Q: How can a small protein hold on to a site that combines oily and aromatic side chains on helices, scattered charges, and a strand whose backbone needs hydrogen-bond partners? The target is an integrating conjugative element protein from Enterobacterales, possibly one domain of it, and the design is a 72-residue minibinder.

The target sequence is: MYRLLLYSFLILPVAASAGTTIYTDSHQRPMNPPAGVRVVLLDAPEQTQDTFFGVLPAEPAEASARVMERMQSPEWQSFQAGLAEHYRALAHAWSLGLKKYPAVVFDDSEVVYGTTDVVLAEQLRTGGGLP

The starting binder is: MSENEKLYLILKLEDGSYLRLIFYKDGRVEIEPVEDYDPEKSLKESIESFLGDDVDDKSEEYKKPPKRVIEV

Predicted structure:
């Protein structure tokens, strides 16, 4: 309890949209997502790999040599950690049973498909759910 | 492959072909061509290798649909 309060005091989120995530890909990037909204790109693992390794030559032995060289770099561990984070986010999307993209997901329970616009998605979610 | 494998990566080459990197707990790394690339299978294998089994066996519930779905 106290540790959560201390961390909240030192690191306060500025966003009001806690628990909101946009699932999309790099071809349909959200333009201006509200602060605190998480964006998960389905192709983030591939993009992370492409950035880290660069364009790998078609010759397998040459590509293998480039890969082995990059694995010796000081950035290797942060690359692995970043990749694991991307896969964790994708595994979460699978756990929700998401069927298509783009999707805006609120509190892991309500989904608006067909948009990356959180404001529109929130309006649809609350307007459709008014008692 | 080996029961002690820890990690896969699937890398795309400039000609559109793929390599698989296999990292073993003992520190060995194997690199082999991918003959029958299947994006969904490859994604599932990568998730499992990075996160372990918790996505695979415990996750029969992971296909729990959202309470509410809206389409635009």
């Amino acid at each position: 309890m106290y540790r959560l309060l201390l961390y909240s005091f030192l690191i306060l989120p500025v966003a009001a949209s806690a628990g909101t995530t946009i699932y999309t890909d790099s071809h349909q990037r959200p333009m201006n997502p509200p602060a605190g909204v998480r964006v998960v790109l389905l192709d983030a693992p591939e993009q992370t790999q492409d950035t880290f390794f660069g364009v790998l030559p078609a010759e397998p032995a040459e590509a293998s040599a480039r890969v082995m060289e990059r694995m010796q770099s000081p950035e290797w561990q942060s690359f692995q950690a970043g990749l694991a984070e991307h896969y964790r986010a994708l595994a979460h999307a699978w756990s929700l049973g998401l069927k298509k993209y783009p999707a805006v997901v609120f509190d892991d329970s309500e989904v608006v498909y067909g948009t990356t616009d959180v404001v529109l998605a929130e309006q649809l979610r609350t307007g459709g759910g008014l008692p | 492959m080996s029961e002690n494998e820890k990690l896969y990566l699937i890398l795309k080459l400039e000609d559109g072909s793929y390599l698989r990197l296999i990292f073993y707990k003992d520190g060995r790394v194997e690199i082999e061509p991918v003959e029958d690339y299947d994006p969904e299978k490859s994604l599932k294998e990568s998730i499992e290798s990075f996160l372990g089994d918790d996505v695979d066996d415990k996750s029969e519930e992971y296909k729990k649909p959202p309470k509410r779905v809206i389409e635009v």

A: It has to cover nonpolar surface while keeping polar groups paired or in water. Every structure and binding effect described here is predicted by computation, not measured. Each round is compared with the parent sequence, the best design up to that point.

Q: What happens on changing aspartate 57 to leucine, in a binder loop?

A: The design is more likely to bind, by the model, and the change is kept. The aspartate has no steady partner, whereas leucine rests against target Trp94. Covering that ring with a nonpolar side chain probably explains the gain.

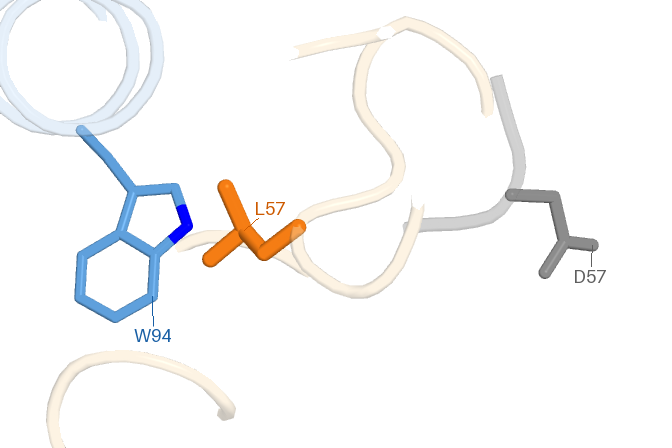
Aspartate 57 to leucine beside target Trp94, with the old side chain gray, the new one orange and the target blue. In every panel, a dashed line is a polar contact in that particular model; the text goes by what most predictions agree on, which may be fewer bonds.

Q: And isoleucine 10 to glutamine, in the first strand?

A: The predicted chance of binding is about the same, so the parent sequence stays. Both residues hydrogen-bond to target Gln49 through their backbone, which may explain why the side chain matters little.

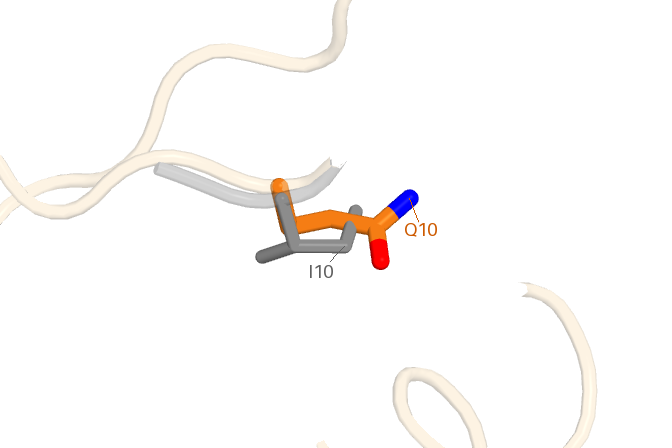
Isoleucine 10 to glutamine, with no target residue near enough to draw.

Q: What about phenylalanine 50 to asparagine and leucine 51 to phenylalanine in the helix, with glutamate 71 to aspartate in the fourth strand?

A: The model rates this less likely to bind, and it is dropped. Asn50 keeps target Tyr87 but loses Leu83 and Ala84. Phe51 adds target Tyr87 and Ala91, and Asp71 preserves the salt bridge to target Lys100. Lost nonpolar contact at position 50 is a plausible cause, though this round cannot isolate it.

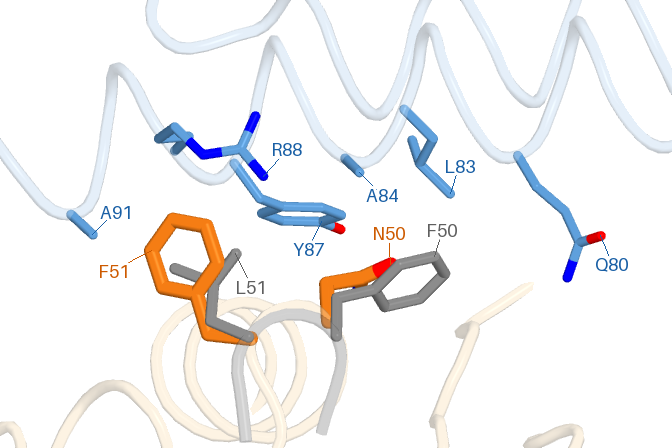
Leucine 51 to phenylalanine and phenylalanine 50 to asparagine, near target Leu83, Ala84, Tyr87 and Arg88.

Q: How do leucine 11 to tyrosine, isoleucine 47 to tryptophan and phenylalanine 50 to tyrosine fare together?

A: Binding is about as likely as before, by the model, and none is kept. On the first strand, Tyr11 gives up target Val67 but hydrogen-bonds to the backbone of Gly54 and Leu56. On the helix, Trp47 adds target Trp94 and Tyr50 hydrogen-bonds to target Gln80. Binder Glu14 loses its backbone bond to target Leu56, so gains and losses may cancel.

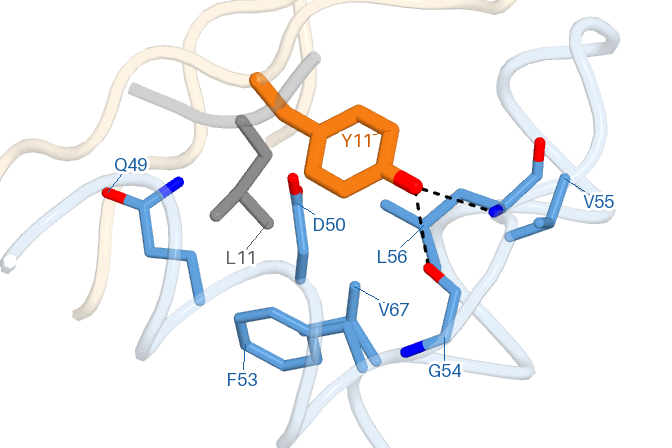
Leucine 11 to tyrosine, near target Phe53, Gly54 and Leu56.

Q: What of glutamate 40 to glutamine, lysine 64 to serine and isoleucine 70 to tryptophan?

A: The modelled likelihood of binding hardly moves, and the parent sequence stands. Helix position 40 has little target contact either way, and loop residue Ser64 keeps the backbone bond to target Ser95. Trp70 preserves strand pairing with target Val111 and Tyr113 and adds a hydrogen bond to the backbone of Leu124, but binder Arg68 lets go of target Arg125.

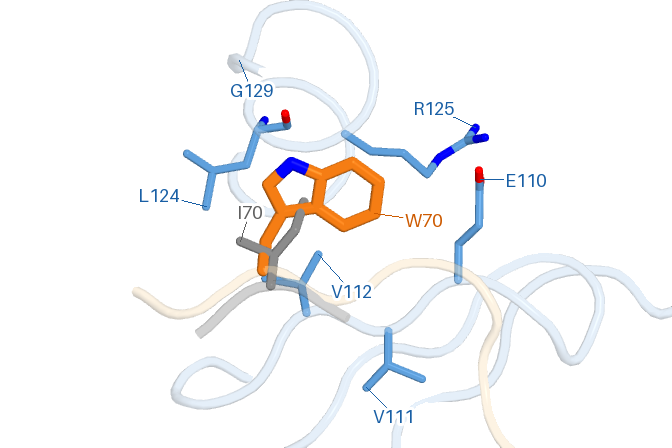
Isoleucine 70 to tryptophan, near target Glu110, Val112, Leu124 and Arg125.

Q: And glutamate 14 to alanine, in a loop?

A: The model finds it about equally likely to bind, and it is not adopted. Alanine loses contact with target Ala58 but still touches Pro57 and bonds backbone to backbone with Leu56. The glutamate side chain seems dispensable.

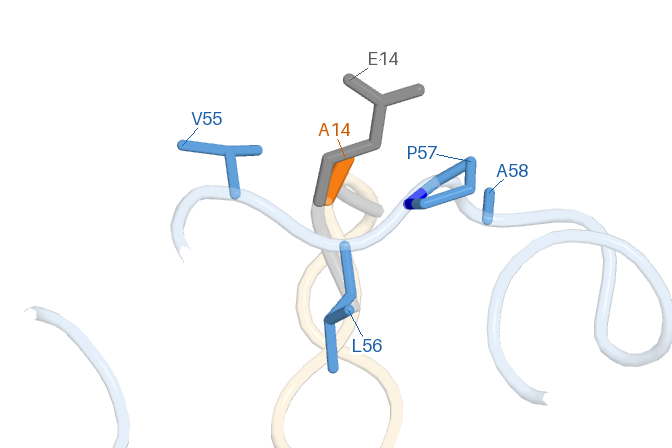
Glutamate 14 to alanine, near target Leu56, Pro57 and Ala58.

Q: Next door, what does leucine 13 to phenylalanine do?

A: It makes the design far less likely to bind, by the model, so leucine stays. This first-strand leucine lies against target Leu56 and Ala58. A rigid ring may not fit there, but the variant cannot be placed reliably on the target, so its contacts are unknown.

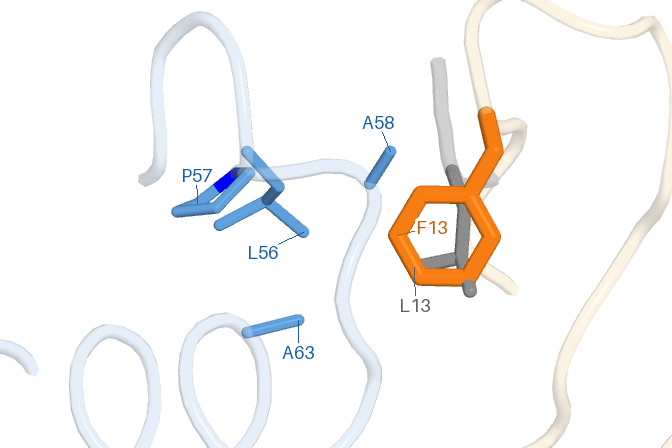
Leucine 13 to phenylalanine, near target Leu56, Ala58 and Ala63.

Q: What about lysine 58 to aspartate?

A: By the model, this design is far more likely to bind, and it becomes the parent sequence. Neither residue at this loop position touches the target steadily, and the small shifts elsewhere do not explain the result. Reversing the charge might favor the loop's shape or improve longer-range electrostatics.

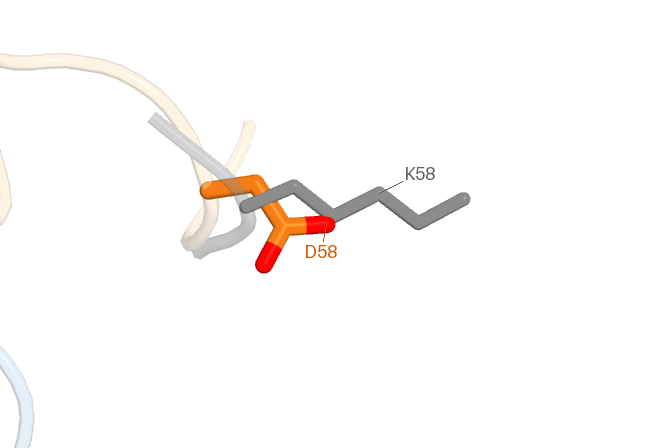
Lysine 58 to aspartate, with no target residue near enough to draw.

Q: How about leucine 7 to tyrosine and leucine 11 to arginine in the first strand, with leucine 21 to isoleucine in the second?

A: Binding is predicted to be more likely, and all three carry forward. Where Leu7 only grazes target Gln80, Tyr7 hydrogen-bonds to it. Arg11 trades packing against target Gln49, Phe53 and Leu56 for a salt bridge with Asp50 and a hydrogen bond to the backbone of Gly54. Ile21 stays on target Val67. The new polar pairs may help, but no single change can take the credit.

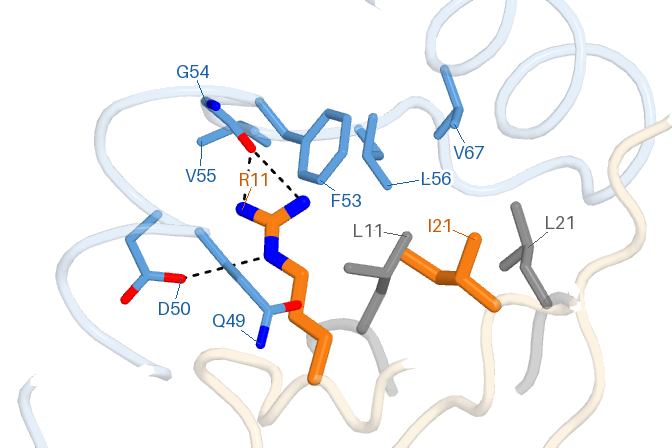
Leucine 11 to arginine and leucine 21 to isoleucine, near target Asp50, Gly54 and Val67.

Q: And tyrosine 62 to phenylalanine, in a loop?

A: The variant is far less likely to bind, by the model, and is set aside. Both rings sit against target Ala91 and Ser95, so these contacts offer no explanation. The missing hydroxyl may support the loop or suit a partly exposed position.

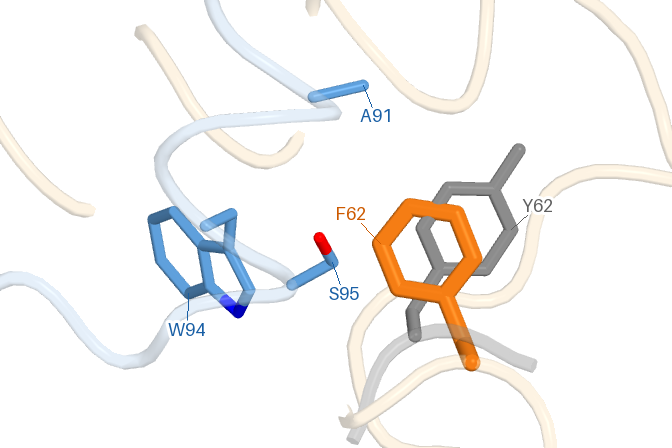
Tyrosine 62 to phenylalanine, near target Ala91, Trp94 and Ser95.

Q: What comes of isoleucine 10 to asparagine, phenylalanine 23 to tryptophan and isoleucine 47 to tyrosine?

A: Together they make binding less likely in the model, and none is kept. Position 10 still only brushes target Gln49. On the second strand, Trp23 leaves target Val67 and hydrogen-bonds to Gln80, while binder Tyr7 loses its own bond to that residue. Tyr47 keeps target Tyr87 but loses Leu90 and Ala91. Either larger ring could be disturbing the fit.

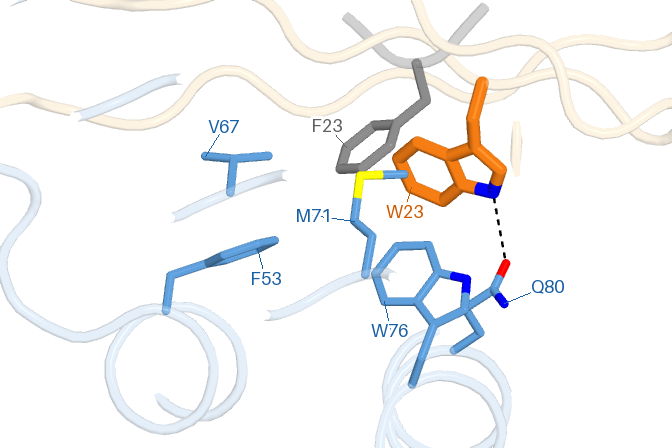
Phenylalanine 23 to tryptophan, near target Val67, Met71, Trp76 and Gln80.

Q: And glycine 27 to proline, in the third strand?

A: This is less likely to bind, by the model, so glycine remains. Glycine skims target Met68 and Met71, and proline only Met68. With so little contact at stake, proline's restricted backbone is the likelier cause.

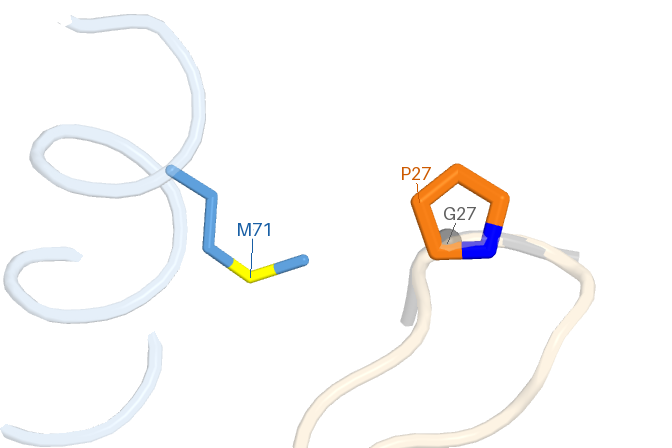
Glycine 27 to proline, near target Met71.

Q: What about valine 72 to isoleucine, at the binder's C-terminus?

A: The predicted likelihood of binding is essentially unchanged, and valine stays. Isoleucine keeps the backbone bond to target Tyr113 and also reaches Val112, Leu120 and Leu124. Extra contact does not automatically improve a design.

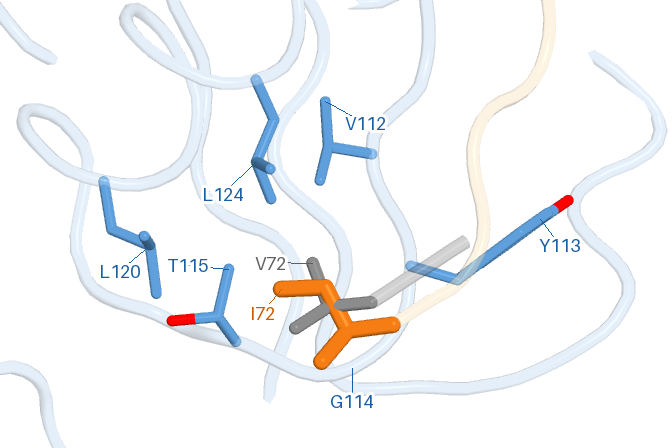
Valine 72 to isoleucine, near target Val112, Tyr113, Leu120 and Leu124.

Q: How does leucine 51 to histidine fare?

A: The model makes it far less likely to bind, and it is discarded. From the helix, leucine covers target Ala84, Tyr87 and Arg88, while histidine touches Arg88 and Ala91. A polar ring probably suits this largely nonpolar patch poorly.

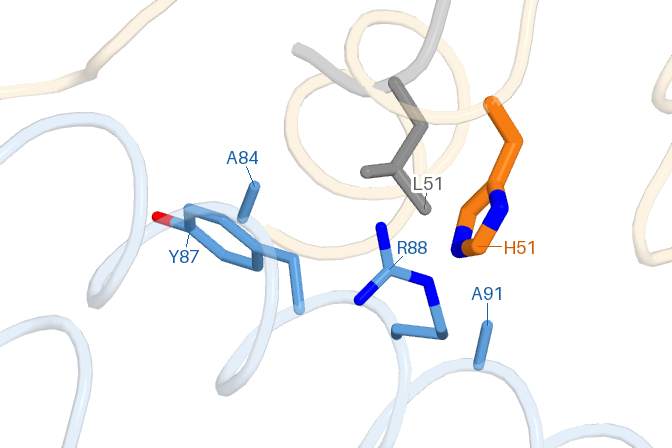
Leucine 51 to histidine, near target Ala84, Tyr87, Arg88 and Ala91.

Q: What if a round combines isoleucine 10 to phenylalanine, arginine 11 to leucine and tyrosine 62 to phenylalanine?

A: The result is less likely to bind, by the model, and the parent sequence holds. Phe10 makes a backbone hydrogen bond to target Gln49. Leu11 exchanges the bonds to target Asp50 and Gly54 for packing against Gln49, Phe53 and Leu56. Phe62 keeps its contacts, but since it is unfavorable alone, it could account for the decline.

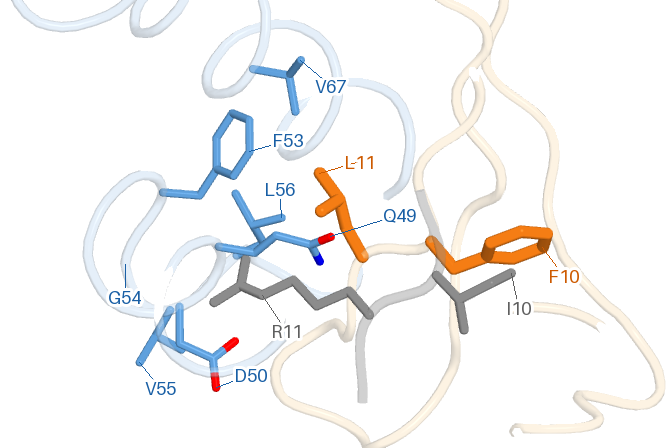
Arginine 11 to leucine and isoleucine 10 to phenylalanine, near target Gln49, Asp50, Phe53 and Leu56.

Q: And leucine 9 to glutamate, lysine 64 to histidine and arginine 68 to histidine?

A: Binding comes out less likely in the prediction, so these are dropped. On the first strand, Glu9 loses target Leu83 while hydrogen-bonding to Gln49 and Tyr87. His64 keeps its backbone bond. His68 retains the fourth strand's pairing but loses the salt bridge to target Glu110 and the contacts with Arg125. Either that loss or a partly buried charge at position 9 could be responsible.

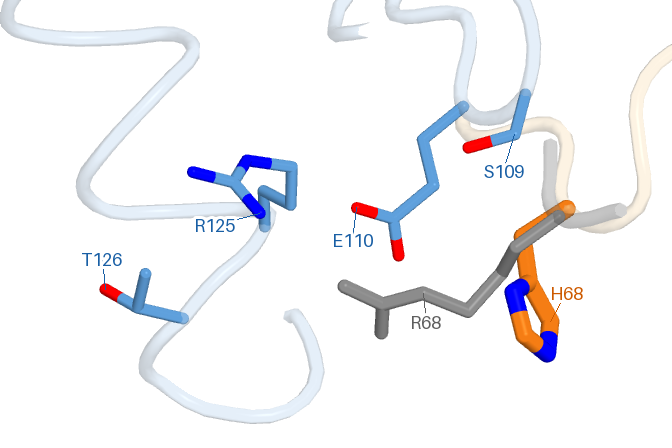
Arginine 68 to histidine, near target Ser109, Glu110 and Arg125.

Q: What does arginine 11 to proline do?

A: It leaves the design less likely to bind, by the model, and arginine is retained. Proline touches target Leu56 but forfeits the bonds to Asp50 and Gly54. It also lacks a backbone NH, which may unsettle the strand.

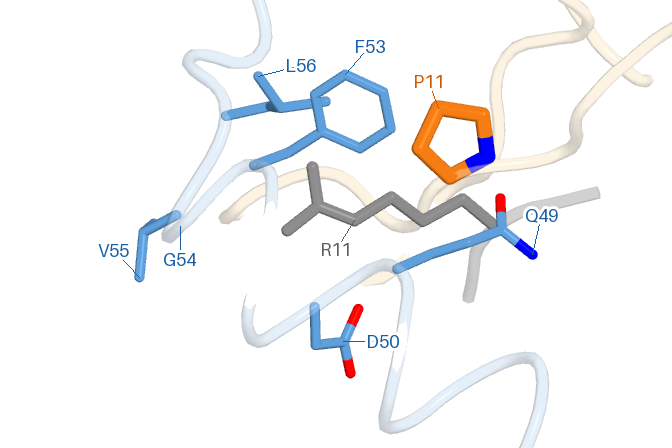
Arginine 11 to proline, near target Asp50, Gly54 and Leu56.

Q: And phenylalanine 50 to histidine?

A: The model judges it less likely to bind, so phenylalanine stays. Histidine holds target Leu83 and Tyr87 but loses Gln80 and Ala84. A larger, less polar ring seems to suit this helix face, consistent with the rounds containing asparagine and tyrosine here.

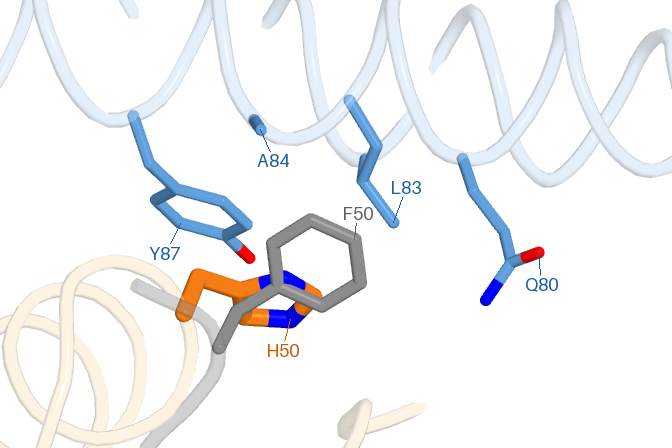
Phenylalanine 50 to histidine, near target Gln80, Leu83, Ala84 and Tyr87.

Q: Which design is best overall?

A: It combines leucine 7 to tyrosine, leucine 11 to arginine, leucine 21 to isoleucine, aspartate 57 to leucine and lysine 58 to aspartate. By the model, it is far more likely to bind than the start, and its interface is predicted with confidence.

Its sequence is: MSENEKYYLIRKLEDGSYLRIIFYKDGRVEIEPVEDYDPEKSLKESIESFLGDDVDLDSEEYKKPPKRVIEV

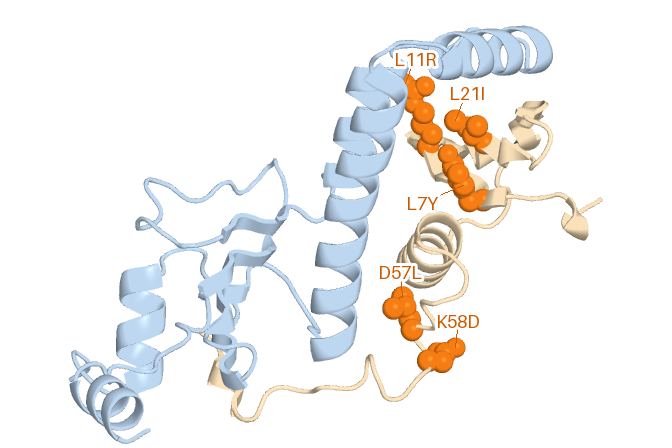
The whole final complex, with the target pale blue, the binder pale orange and side chains that differ from the start as orange spheres.

Q: So what does this target want from a binder?

A: The predictions favor nonpolar cover along the target helix from Leu83 to Trp94: a six-membered aromatic ring at binder position 50 and aliphatic side chains at 47, 51 and 57. Binder Ile21, Phe23 and Val29 cover the patch around target Val67 and Met71. In the binder's loop, Asp58 is strongly favored over lysine and Tyr62 over phenylalanine, for reasons the contacts leave open.

The favored design also pairs the backbone of its residues 67 to 72 with the target strand from Ser109 to Tyr113. Binder Arg11, Arg68 and Glu71 meet opposite charges at target Asp50, Glu110 and Lys100, and binder Tyr7 hydrogen-bonds to target Gln80, though the separate worth of these pairs is uncertain. The predictions argue against histidine at binder positions 50 and 51, phenylalanine at 13 and proline at 11 or 27, and they show no clear reward for extra bulk at 70 or 72.